Target, a carrier domain-containing protein from an unclassified Phenylobacterium: MEFNELRQLMADVFECDAEKITIDSTPDTLEAWDSLRLLDLILAIEQQADIEISPDRLEDMMSVPAILGIIKETQAGR

Starting binder, a nanobody: QVQLVESGGGLVQAGGSLRLSCAASGYTDSIRVMGWFRQAPGKEREGVAAMSTSKSYILYADSVKGRFTISRDKGKNTVYLQMDSLKPEDTATYYCAALVSRRGGPDAFQWGQGTQVTVSS

Structure prediction before any mutation:
């Protein structure tokens, strides 16, 4: 999954314009980014990419680069 | 189409414990995530804990990690928040929330009416 695909999922889940989501986005820069919506995003990622993210990686998914990195690791090892 | 009812709030001294419950009814099979938010007077609502209904994925806010535990009774569509080692800063109205899947759109938020938690020193 590439950044543009993730950006659109995040826009849908956080209910914001995709333009507001950048490589630098974090919970500190996006007010809608809370634990509830992050879990919803993770489930959406798993469905779209047909992957299963390890439960012990979820707390590490607190920036766009971290999310992309975990997705790519999971895709490569699957 | 999903209704959420919270219970278990109250007054407790610092260091004490409370357990909140949130019962879901209606089209509960469409719930993807359930969790808790809180809002203190004059502050913005903040997320506290969340868990998925289909997988045991759980996330906590940093301020409550190690003190709060979210859990679920699948048979009754009930989510619990066990709050231990309570601090005066935990004083807030606690809201149950759910994200509910729907056709042709993003998942929809459903909110409970809230239950008051007051922690005295």
């Amino acid at each position: 999954m590439e950044f543009n695909e993730l950006r659109q999922l995040m826009a849908d889940v956080f209910e914001c314009d995709a333009e507001k989501i950048t490589i630098d986005s974090t919970p500190d820069t996006l007010e809608a980014w809370d634990s509830l919506r992050l879990l919803d995003l993770i489930l959406a990622i798993e469905q779209q990419a047909d992957i299963e993210i390890s439960p012990d990686r979820l707390e590490d998914m607190m920036s766009v680069p971290a999310i992309l990195g975990i997705i790519k690791e999971t895709q490569a090892g699957r | 189409q999903v209704q959420l009812v919270e219970s278990g709030g109250g007054l407790v001294q610092a260091g004490g414990s409370l357990r909140l419950s949130c019962a879901a009814s209606g089209y509960t099979d469409s719930i993807r995530v359930m969790g808790w938010f809180r809002q203190a007077p004059g502050k913005e609502r903040e997320g506290v804990a969340a868990m998925s209904t289909s997988k045991s994925y759980i996330l906590y806010a940093d301020s409550v990690k190690g003190r709060f535990t979210i859990s679920r009774d699948k048979g009754k569509n009930t989510v619990y928040l066990q709050m231990d080692s309570l601090k005066p800063e935990d004083t807030a109205t606690y809201y149950c929330a759910a994200l509910v899947s729907r056709r042709g759109g993003p998942d929809a938020f459903q909110w409970g009416q809230g239950t008051q938690v007051t922690v005295s020193s």

The site is mostly helical. Target Leu36, Leu38, Leu39, Ile42, Leu43 and Leu58 form a hydrophobic patch, accompanied by Arg37 and acidic residues including Glu15, Asp34, Asp40, Glu46 and Glu59.

All structures and binding effects here are computed, not measured. Each design mutates the reference, the best binder so far, beginning with the starting nanobody. Numbering is sequential along each chain and follows no antibody scheme.

## Position 52

Binder Ser52, in CDR2, rests against target Leu43. What does serine 52 to glycine do?

It is predicted to diminish binding greatly. No reliable bound arrangement emerges, perhaps because glycine makes the loop too flexible.

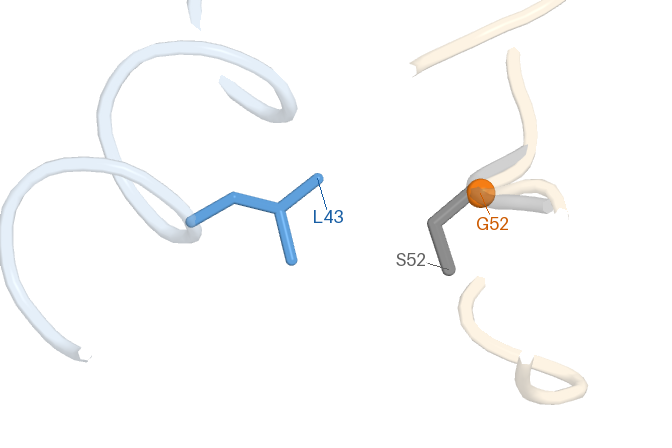
Serine 52 to glycine near target Leu43, overlaid on the reference pose, with old side chains gray, new ones orange and target residues blue. These views use one predicted model apiece and draw its polar contacts as dashes; only those that persist from model to model count as bonds in the text.

## Positions 55, 58 and 59

In CDR2, Lys55 pairs with target Glu46, Ile58 grazes target Leu58, and Leu59 covers target Ser35, Leu38, Leu39, Leu58 and Glu59. How do lysine 55 to serine, isoleucine 58 to asparagine and leucine 59 to proline fare together?

The calculation strongly disfavors them and cannot place the binder reliably. Lost charge pairing, lost packing or backbone distortion by proline could each contribute.

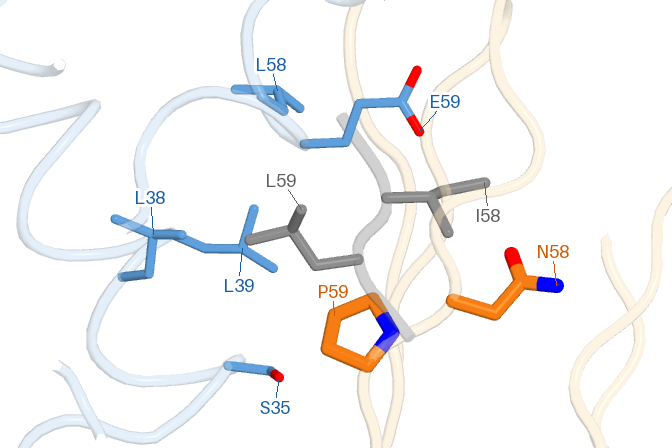
Leucine 59 to proline and isoleucine 58 to asparagine, with target Ser35, Leu38, Leu39, Leu58 and Glu59.

## Position 109

Binder Phe109, in CDR3, lies against target Arg37. What follows from phenylalanine 109 to tyrosine?

Predicted affinity barely changes, and the reference stays. Tyrosine reaches target Leu36 and hydrogen-bonds to target Asp34, but binder Ala50 loses some packing, possibly offsetting the gains.

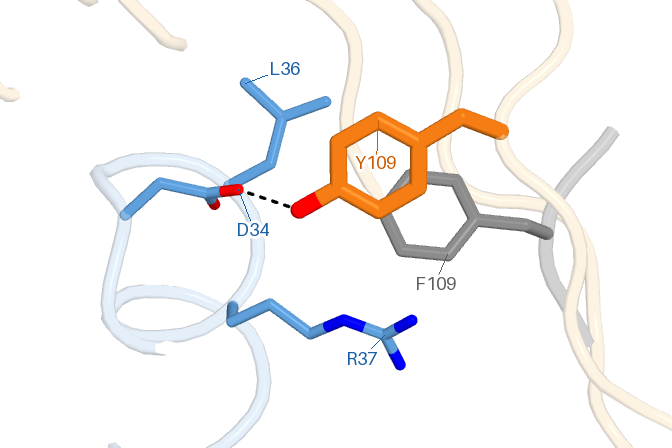
Phenylalanine 109 to tyrosine, with target Asp34, Leu36 and Arg37.

## Position 99

Binder Leu99, in CDR3, contacts target Leu36, Arg37 and Asp40. How does leucine 99 to lysine fare?

Predicted affinity decreases. Lysine forms salt bridges with target Glu15 and Asp40, which apparently do not repay the packing it loses on Leu36 and Arg37.

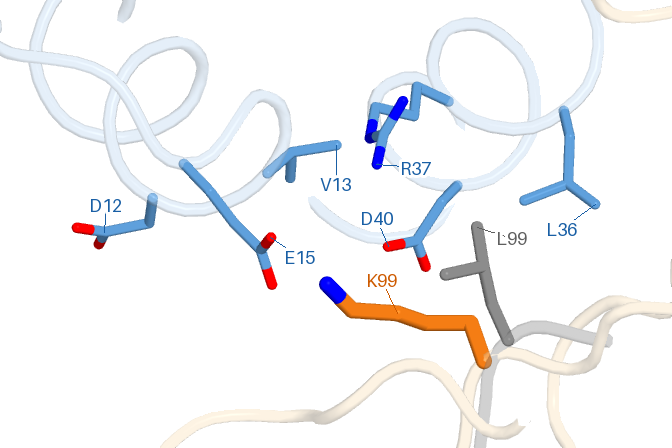
Leucine 99 to lysine, with target residues including Glu15, Leu36, Arg37 and Asp40.

## Position 59

Binder Leu59 spans target Ser35, Leu38, Leu39, Leu58 and Glu59. What does leucine 59 to isoleucine do?

Predicted binding is about the same, so leucine stays. Isoleucine keeps only target Ser35, Leu38 and Leu39, suggesting that these contacts matter most here.

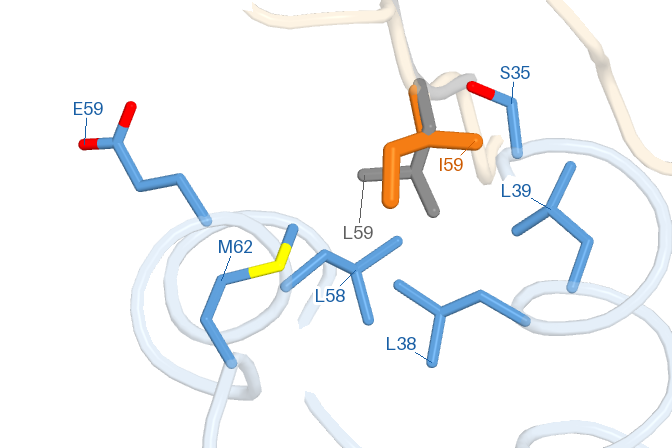
Leucine 59 to isoleucine, with target residues including Ser35, Leu38, Leu39 and Leu58.

## Position 32

Binder Arg32, in CDR1, makes a salt bridge with target Asp40 and leans on Leu43. What comes of arginine 32 to asparagine?

It is predicted to boost binding, and the design becomes the reference. Asparagine only skims both residues, while binder Arg102 gains a salt bridge with target Glu15, so the benefit may be indirect.

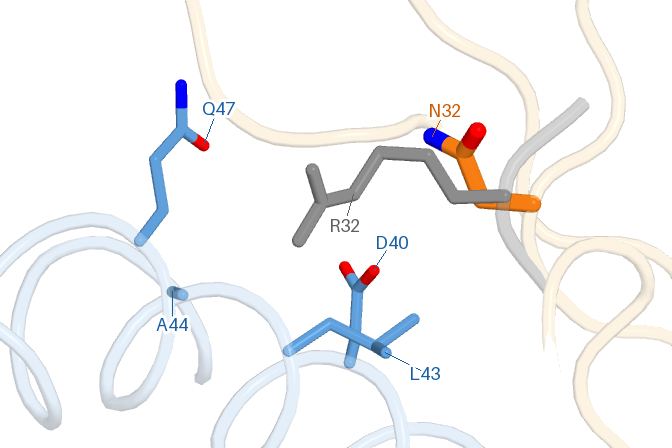
Arginine 32 to asparagine, with target Asp40, Leu43, Ala44 and Gln47.

## Position 107

Binder Asp107, in CDR3, makes a backbone hydrogen bond to target Arg37 and touches the like-charged Asp40. How does aspartate 107 to glutamate fare?

Predicted affinity decreases sharply. Glutamate holds no lasting contact, and binder Arg102 loses its salt bridge. The longer acid may displace the loop.

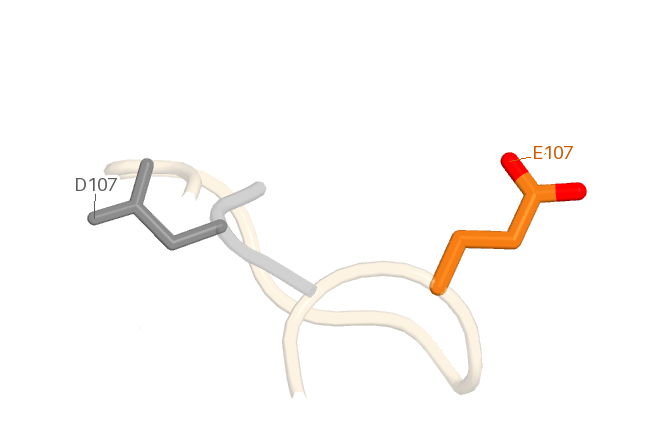
Aspartate 107 to glutamate, with the reference overlaid on the new pose and no target residue near enough to draw.

## Position 109 again

Binder Phe109 now sits against target Leu36 and Arg37. What does phenylalanine 109 to glutamine do?

The calculation favors it, making this design the reference. Glutamine merely brushes target Asp34, Leu36 and Arg37, so the contacts do not explain the gain.

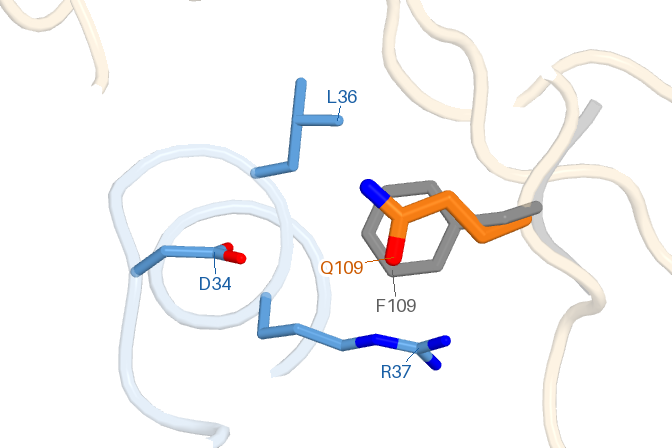
Phenylalanine 109 to glutamine, with target Asp34, Leu36 and Arg37.

## Positions 33, 35 and 102

Binder Val33 contacts target Leu36, Leu39 and Asp40, binder Gly35 grazes Leu36, and binder Arg102 pairs with target Glu15. What follows from valine 33 to threonine, glycine 35 to threonine and arginine 102 to glutamine?

Together they are predicted to diminish binding severely, and no dependable complex results. Added polarity against the leucines, crowding and the removed charge are all possible causes.

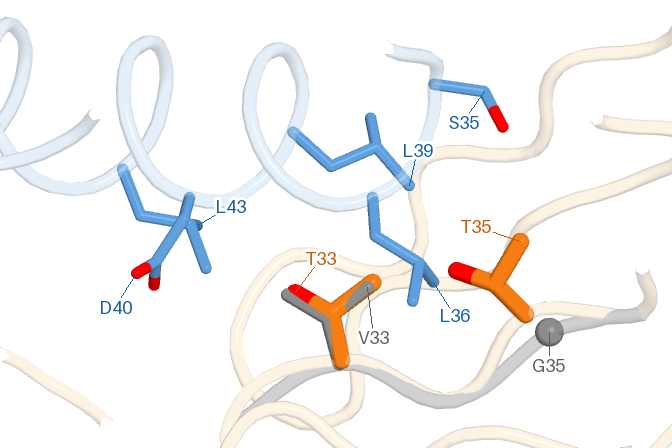
Valine 33 to threonine and glycine 35 to threonine, overlaid on the reference pose near target Leu36, Leu39 and Asp40.

## Position 107 again

Binder Asp107 still touches target Arg37 and Asp40. What comes of aspartate 107 to asparagine?

The mutation is disfavored by the calculation. Asparagine keeps the backbone bond and replaces the like-charge contact at Asp40 with a hydrogen bond, which leaves the decline unexplained.

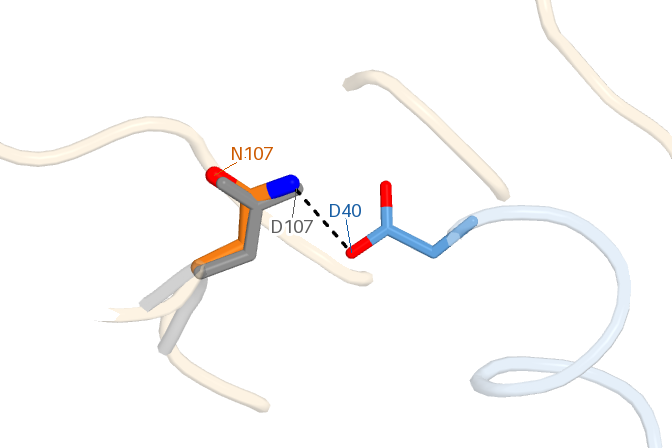
Aspartate 107 to asparagine, with target Asp40.

## Positions 52, 99 and 107

Binder Ser52 skims target Leu39 and Leu43, while binder Leu99 and Asp107 meet target Arg37 and Asp40, with Leu99 also on Leu36. How do serine 52 to alanine, leucine 99 to arginine and aspartate 107 to asparagine fare together?

Predicted affinity increases, and this design becomes the reference. Ala52 remains peripheral, and Asn107 hydrogen-bonds to target Asp40. Arg99 adds a salt bridge to Asp40 and a hydrogen bond to the backbone of target Val13, despite lying near the positive Arg37. Unlike lysine, it preserves leucine's packing, which may help, but no single mutation can take the credit.

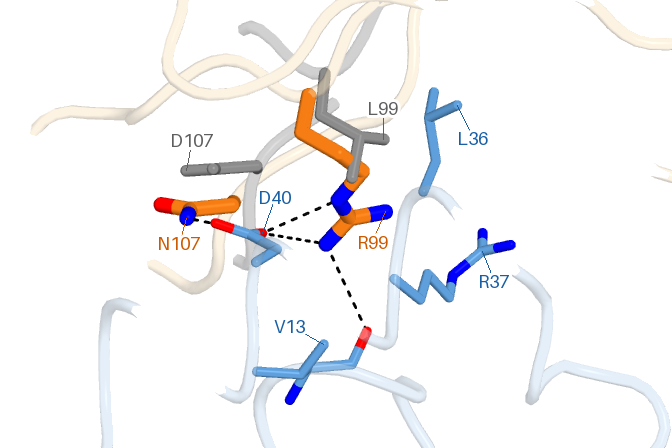
Leucine 99 to arginine and aspartate 107 to asparagine, with target Val13, Leu36, Arg37 and Asp40.

## Position 35

Binder Gly35 scarcely reaches target Leu36. What does glycine 35 to alanine do?

Predicted affinity holds about level, and glycine stays. Alanine meets Leu36 as binder Ala50 loses it, perhaps an even trade, although binder Arg99 also gains a salt bridge with target Glu15.

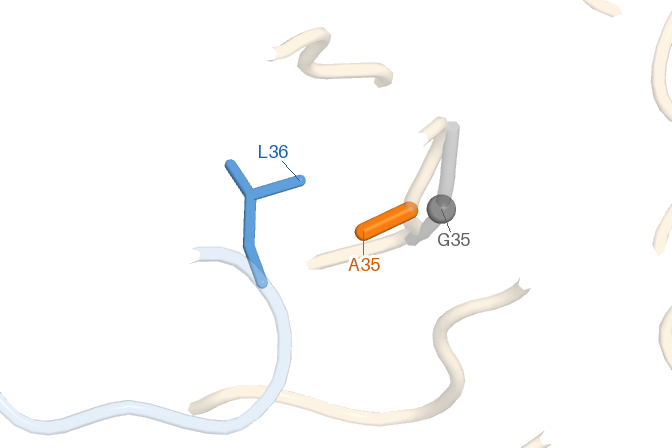
Glycine 35 to alanine, with target Leu36.

## Position 35 again

With binder Gly35 still at the edge of target Leu36, what does glycine 35 to isoleucine do?

The calculation strongly disfavors it and finds no convincing placement. A space that accepts a methyl group probably cannot hold a bulky, branched side chain.

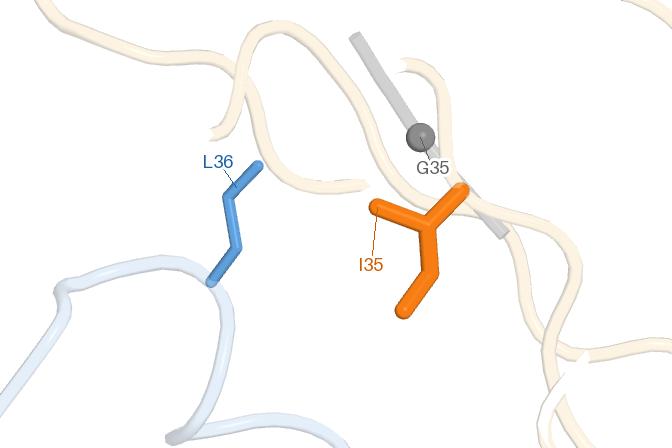
Glycine 35 to isoleucine, with target Leu36.

## Position 107 revisited

Binder Asn107 touches and hydrogen-bonds to target Asp40. How does asparagine 107 to serine fare?

It is predicted to diminish binding. The binder sits differently, with serine bonding to target Glu46. Serine may be too short to maintain the Asp40 contact.

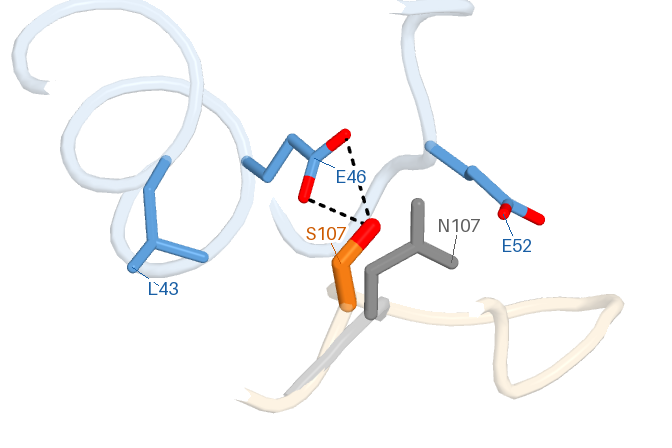
Asparagine 107 to serine, with the reference overlaid on the new pose near target Leu43, Glu46 and Glu52.

## Positions 32, 35 and 59

Binder Asn32 brushes target Asp40 and Leu43, binder Gly35 grazes Leu36, and binder Leu59 covers the patch around Leu38 and Leu39. What comes of asparagine 32 to phenylalanine, glycine 35 to asparagine and leucine 59 to tyrosine?

Predicted affinity decreases steeply, and the binder's position becomes uncertain. Each mutation adds bulk, so crowding is plausible, though none is tested alone.

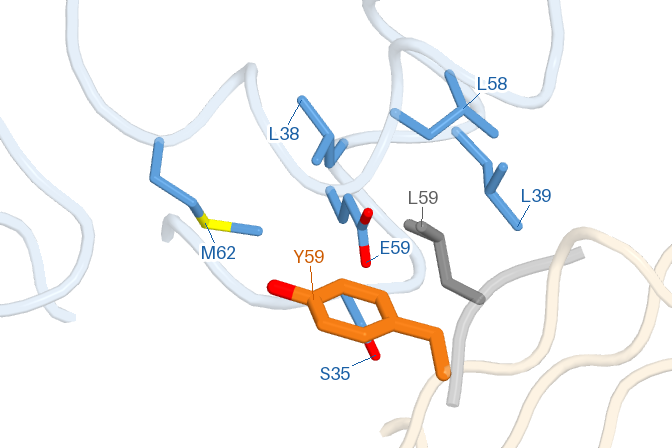
Leucine 59 to tyrosine, with target residues including Ser35, Leu38, Leu39 and Leu58.

## Positions 56, 57 and 59

Binder Tyr57 lies across target Ile42, Leu43, Glu46, Pro55 and Leu58, hydrogen-bonding to Glu46 and the Ile53 backbone. Binder Ser56 skims Pro55, and binder Leu59 covers its usual patch. What follows from serine 56 to lysine, tyrosine 57 to threonine and leucine 59 to phenylalanine?

The set is heavily disfavored by the calculation. Lys56 and Thr57 make no stable contact, and Phe59 retains only target Leu39 and Leu58. Losing tyrosine's network probably contributes, but its effect is not isolated.

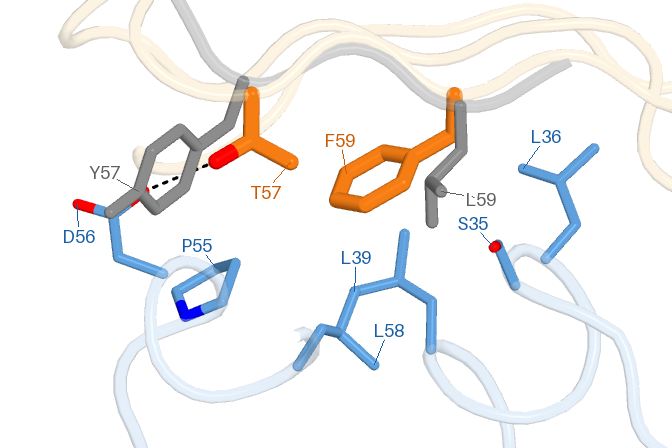
Tyrosine 57 to threonine and leucine 59 to phenylalanine, with the reference overlaid on the new pose near target Leu39, Pro55 and Leu58.

## Positions 35, 50 and 54

Binder Ala50 rests on target Ser35 and Leu36, while binder Gly35 and Ser54 graze target Leu36 and Leu43, respectively. How do glycine 35 to alanine, alanine 50 to leucine and serine 54 to asparagine fare?

They are predicted to diminish binding greatly, leaving no reliable complex. Since Ala35 alone is tolerated, crowding by Leu50 is a reasonable suspect, though Asn54 or the combination could matter.

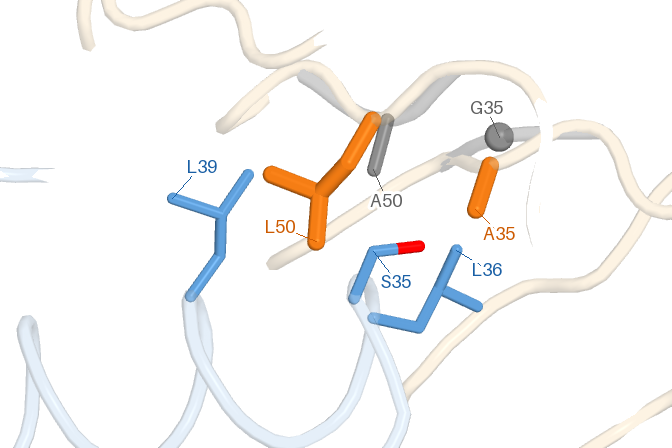
Alanine 50 to leucine and glycine 35 to alanine, overlaid on the reference pose near target Ser35, Leu36 and Leu39.

## What the predictions favor

Best design overall: QVQLVESGGGLVQAGGSLRLSCAASGYTDSINVMGWFRQAPGKEREGVAAMATSKSYILYADSVKGRFTISRDKGKNTVYLQMDSLKPEDTATYYCAARVSRRGGPNAQQWGQGTQVTVSS

It carries arginine 32 to asparagine, serine 52 to alanine, leucine 99 to arginine, aspartate 107 to asparagine and phenylalanine 109 to glutamine. The calculation strongly favors it over the start, with moderate confidence in its interface.

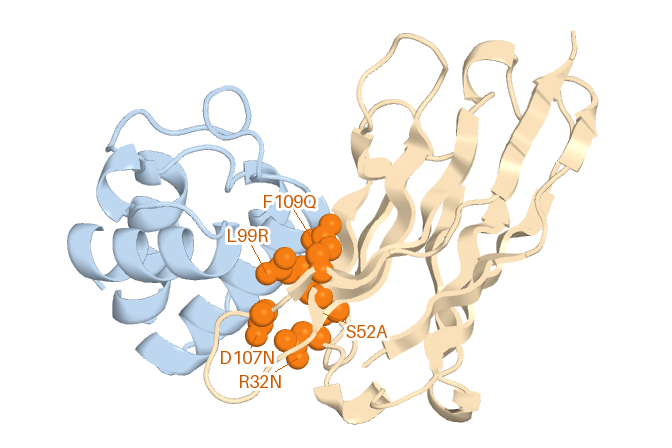
The final complex, with the target pale blue, the binder pale orange and mutated side chains as orange spheres.

The predictions favor a closely fitted hydrophobic surface over target Leu36, Leu38 and Leu39, supplied by binder Val33, framework Phe37, a small Ala50, and leucine or isoleucine at 59. Binder Tyr57 extends that surface and adds hydrogen bonds, while binder Lys55 and Lys65 pair with target Glu46 and Glu59. Most of these roles rest on modelled contacts rather than single mutations.

Around target Arg37 and Asp40, the favored binder residues are polar: Asn32, Gln109, and Arg99 with Asn107, a pair tested only alongside Ala52. Context matters, since Asn107 alone is disfavored.

In the binder, the predictions argue against glycine at 52, bulk beyond alanine at 35, glutamate or serine at 107, and giving up packing for salt bridges at 99.